Researcher: The target is a thioredoxin-like protein from Mucorales: MSHPLIVFSKTYCPYSKKAKAILDSFDYSSPYHIVEVDLRDDGDKVKQALGEISGRYTFPNVFVQGTSIGGASEIESMHQQDQLTALLRSEGIIT

The starting antibody Fv is: VH: QVQLQQPGAELVKPGASVKLSCKASGYNFLMFPIHWVKQRPGHGLEWIGEILPILDETNYNEKIQKKATLTADKSSSTAFMQLSSLTSEDSAVYYCARNLSLGGLGVWGAGTTVTVSS VL: DILLTQSPAILSVSPGERVSFSCRASQSVDKYLHWYQQRTNGSPRLLIKYISESVSGIPSRFSGSGSGTDFTLSINSVESEDIANYYCQQDRVYPSTFGSGTKLEIK

Modelled complex:
Amino acid sequence: MSHPLIVFSKTYCPYSKKAKAILDSFDYSSPYHIVEVDLRDDGDKVKQALGEISGRYTFPNVFVQGTSIGGASEIESMHQQDQLTALLRSEGIIT
Amino acid sequence: QVQLQQPGAELVKPGASVKLSCKASGYNFLMFPIHWVKQRPGHGLEWIGEILPILDETNYNEKIQKKATLTADKSSSTAFMQLSSLTSEDSAVYYCARNLSLGGLGVWGAGTTVTVSS
Amino acid sequence: DILLTQSPAILSVSPGERVSFSCRASQSVDKYLHWYQQRTNGSPRLLIKYISESVSGIPSRFSGSGSGTDFTLSINSVESEDIANYYCQQDRVYPSTFGSGTKLEIK
């Protein structure tokens, strides 16, 4: 199955929790994918790979259609400007 | 340009194993699943499984005797499928394909023809 | 597993004719139904995604329709290069499955 929206997160991170809370406010046709990097044995390797492909080594790191759209502050800013809703709808992630 | 490159053919003996490669280029290899599809001569297409390279996350077709092990090498952008305990029923063309973000296999390799012959 | 039944197994038409391919699912696949073309000695090529959505680079003569369990791929004016096998695929649930295929022959 495809993963058009993926959130790389740490369970204990307040910024990761905030980003997920914003994303949870939408009605999805299929649940988005959450990866709790702190719960993985290979978490450090995942972090390194994310940094190499996105330039971001911090969490959360939110990917839409394979491209990072940022972390919590970027998600919050986009949401406040209705840009997040527009993006998710244009990509068919929400209705 | 998005491409998936596969070797053309493999000749193997019954009972042996073979490792098939699928080299990706032109896109973010880590973030998109690679699917593997089997096609026996005169038969249709059969989904084997998928791997998401960033996570090494796999899903296999559990209704088929599990013969395949899917792996990915992040540094070379190459997905692999190892087929074990080969029989004549494993003689087929094996494709790798890239999933579009919302579904559908939009990019296909040329396929590797595996011939299992005593 | 979701069974996809394609009928008929072979369609034989003349150039310029309209042709339709049928795919029926054993249970609902919602919108998660895609169509592929495979020419002799070629790899499959995605023609239509999500029942009816166009794919870049695919001629406009290809269209899709249907819902739930009953789906149709249409070619409104068949050309000689359309000689191929045509497959439907669902990716609603694991395992993903393909239909048995319909071979298009052109006179």
């Amino acid at each position: 199955m495809s993963h058009p929206l993926i959130v790389f997160s740490k369970t204990y991170c307040p910024y990761s929790k905030k980003a997920k809370a914003i994303l949870d406010s939408f009605d999805y046709s299929s649940p988005y994918h959450i990866v709790e990097v702190d719960l993985r044995d290979d978490g450090d390797k995942v972090k390194q790979a994310l940094g190499e492909i996105s330039g971001r080594y911090t969490f959360p790191n939110v990917f839409v259609q394979g491209t990072s759209i940022g972390g919590a502050s970027e998600i919050e800013s986009m949401h406040q400007q209705d840009q997040l809703t527009a993006l998710l709808r244009s990509e068919g992630i929400i209705t | 340009q998005v491409q998936l490159q596969q070797p053309g053919a493999e000749l193997v003996k019954p009972g042996a194993s073979v490792k098939l490669s699928c080299k990706a280029s032109g896109y973010n290899f880590l973030m998109f699943p690679i699917h593997w599809v089997k096609q026996r001569p005169g038969h249709g297409l059969e989904w084997i499984g998928e791997i998401l390279p960033i996570l090494d996350e796999t899903n296999y077709n559990e209704k088929i005797q599990k013969k395949a092990t899917l792996t990915a090498d992040k540094s070379s952008s190459t997905a692999f499928m190892q087929l074990s305990s080969l029989t004549s029923e494993d003689s087929a063309v094996y494709y790798c394909a890239r999933n579009l973000s919302l579904g559908g296999l939009g990019v296909w390799g040329a396929g590797t023809t595996v011939t299992v012959s005593s | 597993d979701i069974l996809l039944t394609q009928s008929p197994a072979i369609l034989s038409v003349s150039p310029g004719e309209r042709v339709s391919f049928s795919c029926r699912a054993s249970q609902s696949v919602d919108k998660y139904l895609h169509w592929y073309q495979q020419r002799t000695n070629g790899s499959p090529r995605l023609l239509i995604k999500y029942i009816s959505e166009s794919v870049s680079g695919i001629p406009s003569r290809f269209s899709g329709s249907g819902s739930g369990t009953d789906f149709t791929l249409s070619i409104n004016s068949v050309e000689s290069e359309d000689i191929a096998n045509y497959y439907c695929q669902q990716d609603r649930v694991y395992p993903s499955t393909f239909g048995s295929g319909t071979k298009l022959e052109i006179k």

Modeller: All structures and outcomes here are computed predictions, with no experimental check.

Researcher: Numbering each chain sequentially, describe the predicted binding consequence of heavy M31I/F32Y.

Modeller: Steep decline. In the parent sequence, heavy M31 rests against target F8, I53, F63 and G66, and heavy F32 against target Q65 and G66. The mutant has no reliable pose. Branched isoleucine may fit this hydrophobic patch less well than flexible methionine, but the tyrosine could also be responsible.

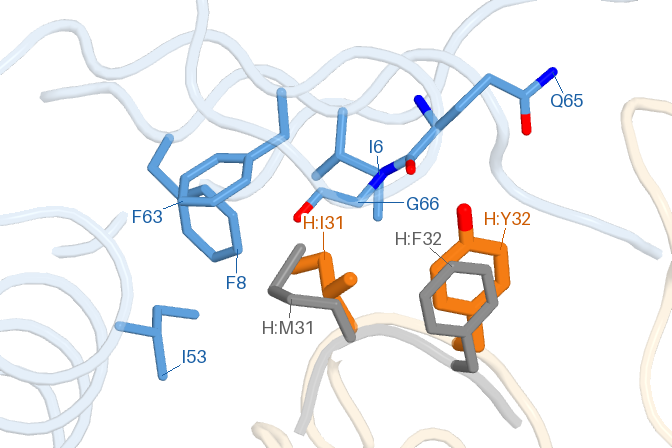
Heavy M31I/F32Y is shown near target F8, I53, F63, Q65 and G66, with old side chains gray, new ones orange and target residues blue. Only one of the repeated predictions is pictured each time, with dashes for its possible hydrogen bonds; the discussion ignores those that don't recur across predictions.

Researcher: Any binding penalty from heavy L102D?

Modeller: Yes, a predicted penalty. Heavy L102 lies against target G92, and with aspartate the antibody cannot be placed with confidence. A short, charged side chain is probably a poor substitute in that nonpolar contact.

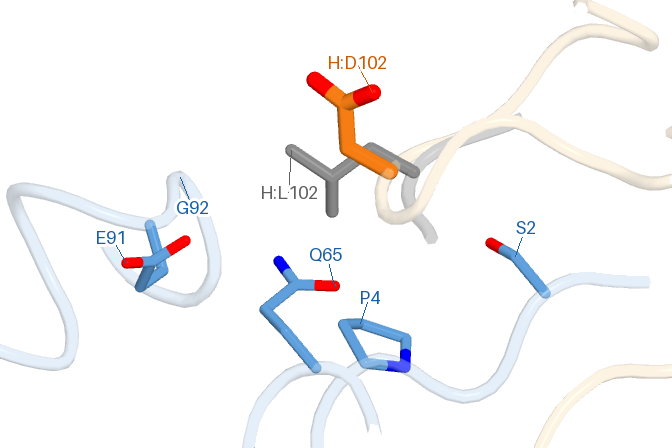
Heavy L102D is shown with target P4, Q65, E91 and G92.

Researcher: Does heavy L55P/light Y94R gain or lose affinity compared with the parent sequence?

Modeller: It loses a great deal of predicted affinity. Heavy L55 contacts target V35 and R40 and makes a backbone hydrogen bond to that arginine, while light Y94 meets target M1. No dependable complex emerges for the mutant. Proline may distort the backbone, and arginine may suit methionine poorly; their effects cannot be separated.

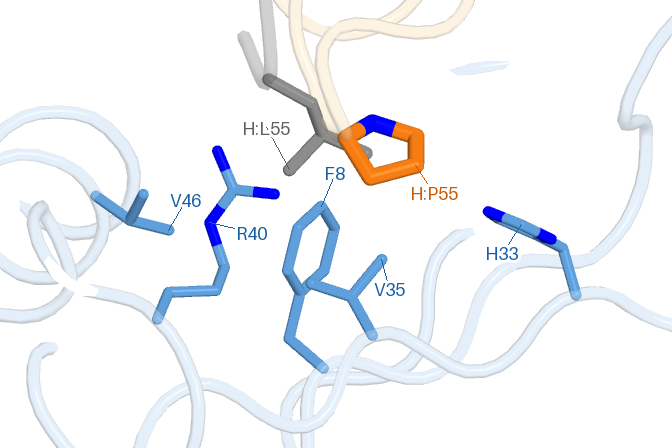
Heavy L55P is shown with target V35, R40 and V46.

Researcher: Give the predicted binding consequence of heavy H35I.

Modeller: Improvement. Neither histidine nor isoleucine holds a consistent target contact here, so direct contacts do not explain it. Elsewhere, heavy L102 gains contact with target E91, perhaps through an indirect shift in the loops. This mutant becomes the parent sequence.

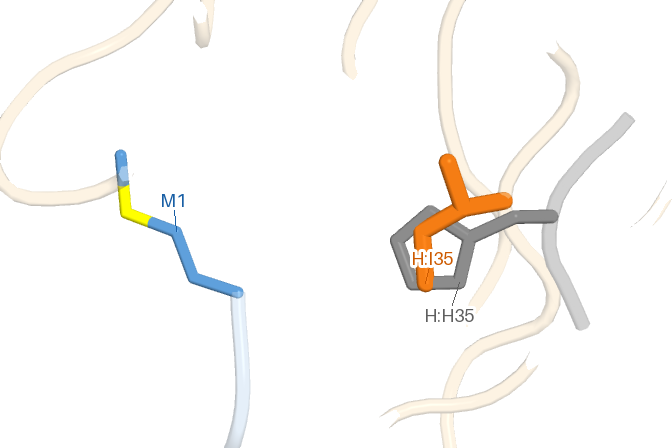
Heavy H35I is shown with target M1.

Researcher: Is there a binding penalty from heavy L55E?

Modeller: Yes, a large one is predicted. Heavy L55 sits among target V35, R40 and V46, whereas the glutamate mutant has no trustworthy placement. Burying a charge beside the valines probably costs more than any attraction to the arginine returns.

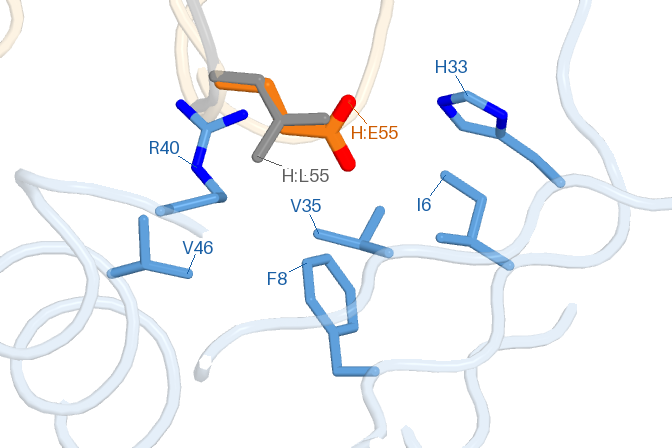
Heavy L55E, overlaid on the parent pose, is shown with target V35, R40 and V46.

Researcher: Explain whether heavy L52E/G103H gains or loses affinity.

Modeller: Predicted affinity falls sharply. Heavy L52 only grazes target H3 and H33, as heavy G103 does target S2, yet the mutant's binding mode is uncertain. Such faint contacts explain little. The new charge or the loss of glycine's compactness and flexibility might disturb the loops.

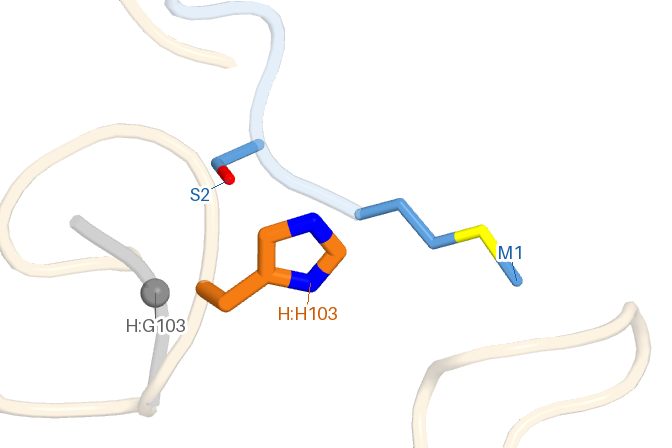
Heavy G103H, overlaid on the parent pose, is shown with target M1 and S2.

Researcher: Briefly, what is the predicted binding consequence of heavy I54W?

Modeller: Large decline. Heavy I54 fits against target F8 and L50, and tryptophan leaves no convincing pose. Both side chains are hydrophobic, so the likely problem is too little room for the broad indole ring.

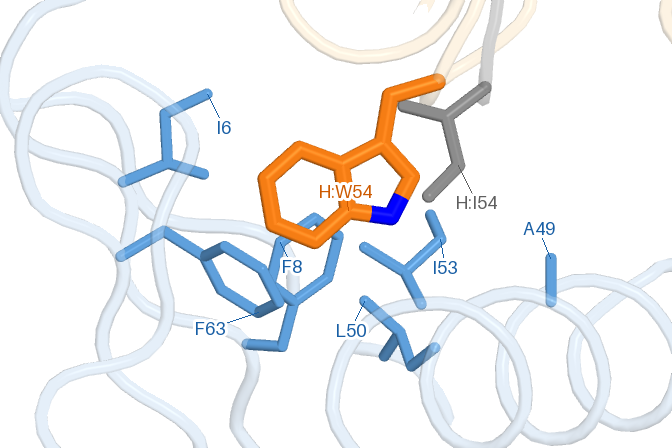
Heavy I54W, overlaid on the parent pose, is shown with target F8, L50, I53 and F63.

Researcher: Any binding penalty from heavy N28T/L102I?

Modeller: None; it's a predicted bonus. Heavy 28 trades a hydrogen bond to the backbone of target G66 for packing against target I53. Heavy 102 keeps target G92 and exchanges E91 for P4, while heavy S101 loses its packing against target Q65. The branched side chains may suit their nonpolar neighbours, though neither mutation can be credited alone. Both enter the parent sequence.

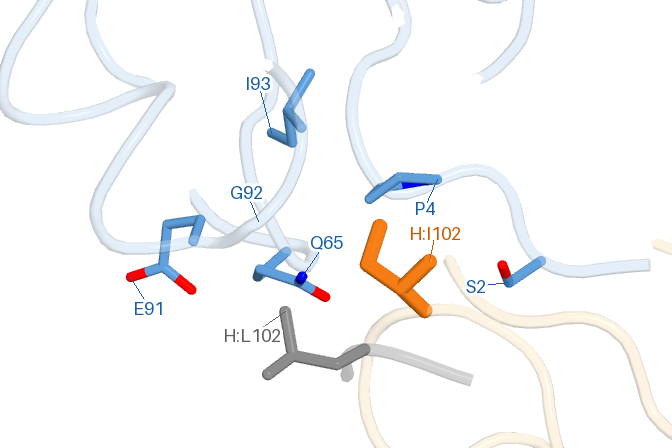
Heavy L102I is shown with target P4, Q65, E91 and G92.

Researcher: Does heavy L55V/light D91E gain or lose affinity?

Modeller: It gains predicted affinity. Heavy V55 preserves leucine's contacts with target V35, R40 and V46, including the backbone hydrogen bond. Light E91 settles against target M1, which the shorter aspartate hardly reaches, while light Y32 loses a hydrogen bond to the backbone of target S29. Either the extra reach or the more compact valine could help. Both mutations are carried forward.

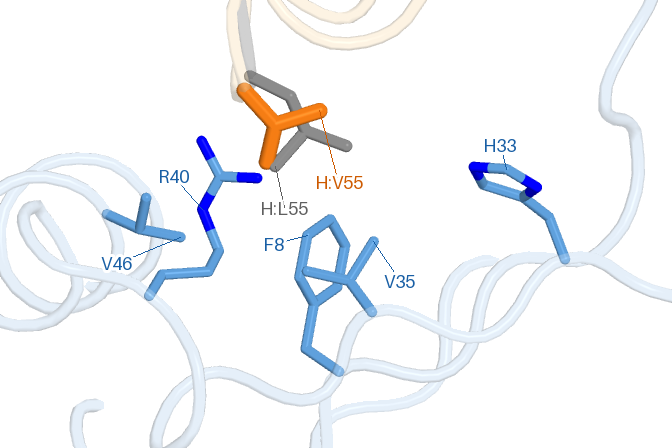
Heavy L55V is shown with target V35, R40 and V46.

Researcher: Sum up the predicted binding consequence of heavy M31E.

Modeller: Severe decline. Heavy M31 occupies the patch formed by target F8, I53, F63 and G66, and glutamate yields no credible complex. A carboxylate there would presumably shed water without finding a compensating charge.

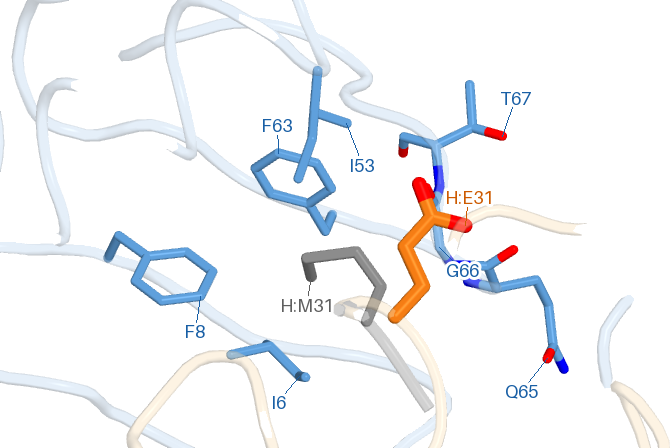
Heavy M31E, overlaid on the parent pose, is shown with target F8, I53, F63 and G66.

Researcher: Does heavy I35H/I102R carry a binding penalty?

Modeller: Yes, a large predicted penalty. Heavy 102 gives up its packing against target P4, and the arginine merely brushes target Q65, S90 and E91. Heavy H35 engages target M1 more than isoleucine does, but light E91 loses that same partner. Undoing the earlier favorable mutation and losing a nonpolar contact may both contribute.

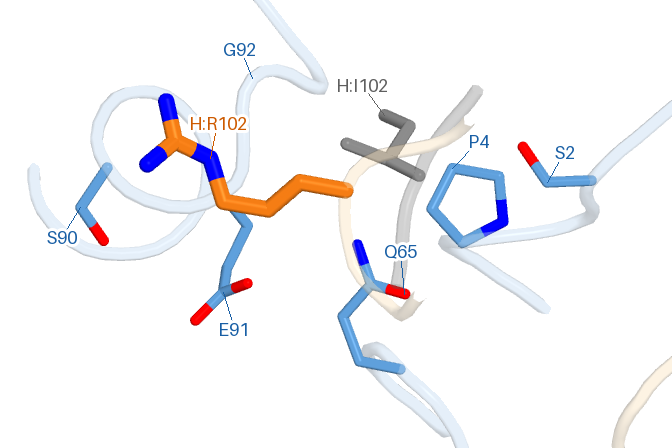
Heavy I102R is shown with target P4, Q65, S90 and E91.

Researcher: Compared with the parent sequence, does heavy F32L/N99D gain or lose affinity?

Modeller: It loses much of its modelled affinity. Heavy F32 covers target Q65 and G66, whereas leucine finds no lasting contact, and heavy T28 also loses target I53. Heavy 99 switches from packing against target S2 to hydrogen bonding with it. The lost aromatic surface may outweigh that bond, although the added charge could hurt too.

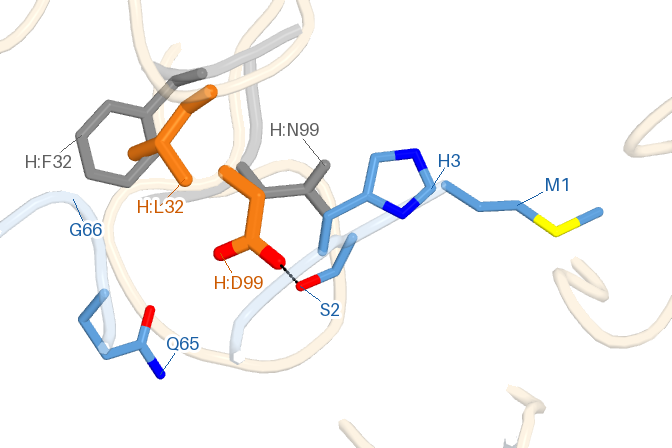
Heavy F32L/N99D is shown with target S2, Q65 and G66.

Researcher: Describe the predicted binding consequence of heavy T28Y/V55A in a phrase.

Modeller: Major decline. Heavy T28 contacts target I53, and heavy V55 contacts target V35, R40 and V46; the mutant cannot be positioned reliably. Tyrosine may crowd its site, alanine may underfill its own, or both.

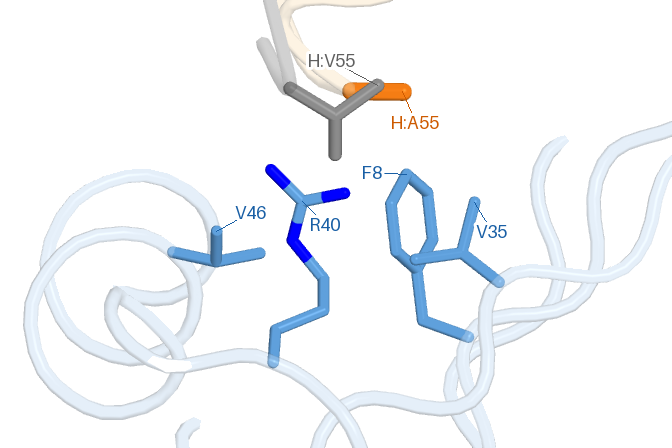
Heavy V55A, overlaid on the parent pose, is shown with target F8, V35, R40 and V46.

Researcher: Any binding penalty from heavy N99Y?

Modeller: None is predicted, and no bonus either. Tyrosine keeps asparagine's contact with target S2 and adds packing against target M1 and a hydrogen bond to its backbone. Light Y94 also bonds to that backbone, and heavy I102 gains contacts with target S2 and G92. However, heavy P33, light Y32 and light E91 lose interactions with target H3, S29 and M1, respectively. The changes appear to cancel, and the parent sequence keeps asparagine.

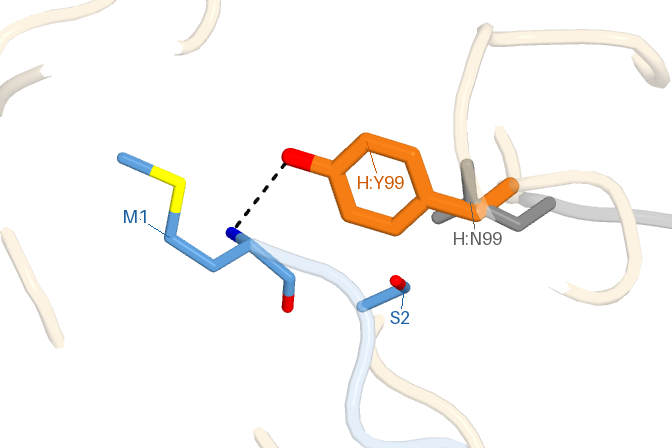
Heavy N99Y is shown with target M1 and S2.

Researcher: Explain whether heavy I35F/S101D gains or loses affinity.

Modeller: It is predicted to lose heavily. Heavy S101 makes a backbone hydrogen bond to target Q65, while aspartate has no stable contact. Heavy F35 presses on target M1, which isoleucine only skims. Heavy I102 gains target G92, and light K31 bonds to target S29 as light Y32 shifts to that serine's backbone. The lost bond to target Q65 or crowding by phenylalanine may outweigh these additions.

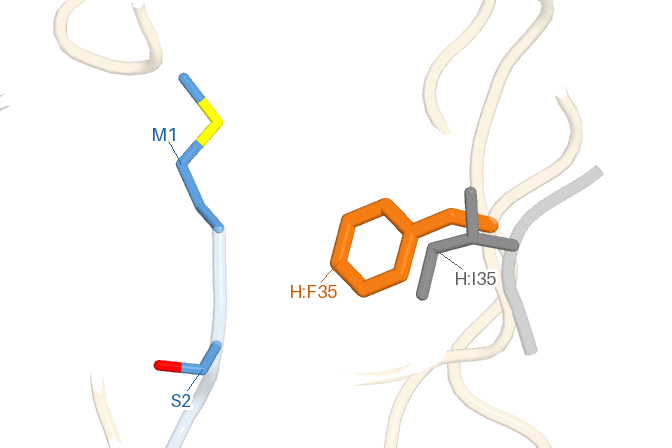
Heavy I35F is shown with target M1 and S2.

Researcher: In brief, what is the predicted binding consequence of heavy I102W/light E91L?

Modeller: Sharp decline. Heavy W102 retains target P4, adds target Q65, E91 and G92, and hydrogen bonds to the backbone of target E91. Light L91 still meets target M1. Light Y32 trades its hydrogen bonds with target S29 and S30 for packing against S30 and a bond to its backbone. The contacts do not clearly explain the drop, but they show that touching more of the target need not help.

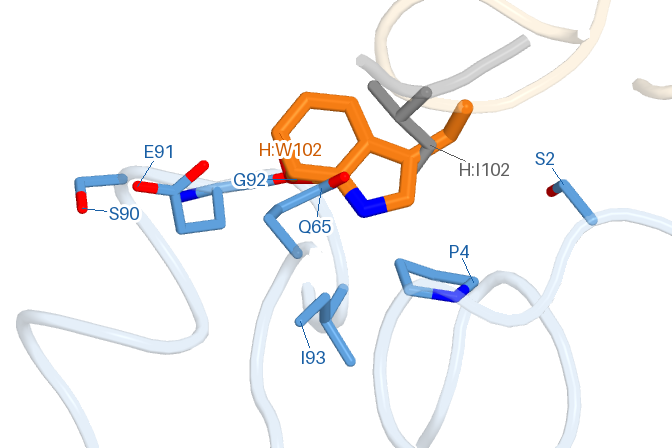
Heavy I102W is shown with target P4, Q65, E91 and G92.

Researcher: Is there a binding penalty from heavy E57I/I102R?

Modeller: Yes, a severe one is predicted. In the parent sequence, heavy E57 hydrogen bonds to target H33 and heavy I102 leans on target P4. The mutant's placement is unresolved. An isoleucine side chain cannot make that bond, and arginine brings charge to a nonpolar contact, so either could be at fault.

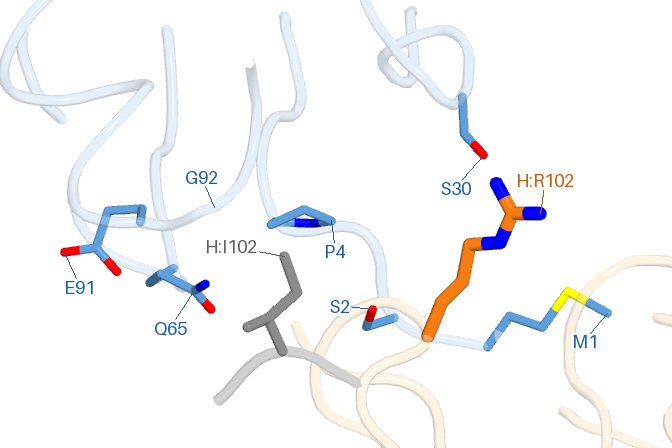
Heavy I102R, overlaid on the parent pose, is shown with target P4, Q65, E91 and G92.

Researcher: Does heavy E57S gain or lose affinity?

Modeller: It loses a lot of predicted affinity. The hydrogen bond from heavy E57 to target H33 disappears, and serine, probably too short, finds no regular partner. Heavy V55 also loses target V46, and light Y32 shifts its bond to the backbone of target S29. Heavy I102 gains target S2 and G92, and heavy D56 is no longer close to the like-charged target D42, but these changes apparently do not compensate.

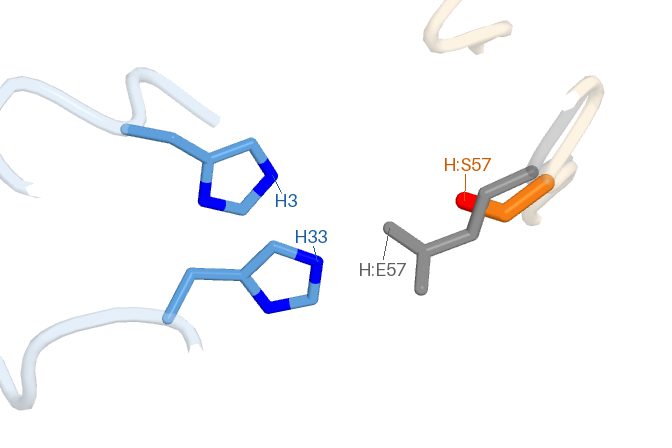
Heavy E57S is shown with target H3 and H33.

Researcher: Which design is best overall?

Modeller: The one carrying heavy N28T/H35I/L55V/L102I and light D91E, which has a confidently modelled interface and is predicted to bind far better than the start. Its sequence is: VH: QVQLQQPGAELVKPGASVKLSCKASGYTFLMFPIIWVKQRPGHGLEWIGEILPIVDETNYNEKIQKKATLTADKSSSTAFMQLSSLTSEDSAVYYCARNLSIGGLGVWGAGTTVTVSS VL: DILLTQSPAILSVSPGERVSFSCRASQSVDKYLHWYQQRTNGSPRLLIKYISESVSGIPSRFSGSGSGTDFTLSINSVESEDIANYYCQQERVYPSTFGSGTKLEIK

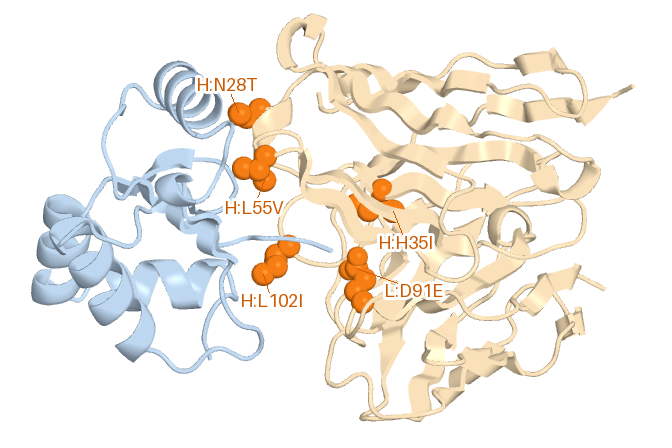
The whole final complex is shown with the target pale blue, the antibody pale orange and the side chains that differ from the start as orange spheres.

Researcher: What does this target want from a binder?

Modeller: The predictions favor moderately sized hydrophobic side chains on the target's nonpolar surface: methionine at heavy 31 against target F8, I53 and F63, isoleucine at heavy 54 against target F8 and L50, and valine or leucine at heavy 55 against target V35, R40 and V46. Beside these, they favor glutamate at heavy 57, long enough to hydrogen bond to target H33. Isoleucine is preferred to histidine at heavy 35, despite little direct contact.

With less certainty, because the evidence comes from paired mutations, they favor threonine at heavy 28 by target I53, phenylalanine at heavy 32 over target Q65 and G66, isoleucine at heavy 102 on target P4, and glutamate at light 91 by target M1. Heavy 99 accepts asparagine or tyrosine.

They argue against acidic residues at heavy 31, 55 and 102, tryptophan at heavy 54, and shortening heavy 57 to serine. Added bulk and extra contacts do not by themselves raise predicted affinity; what seems to matter is a side chain whose size and polarity match its site.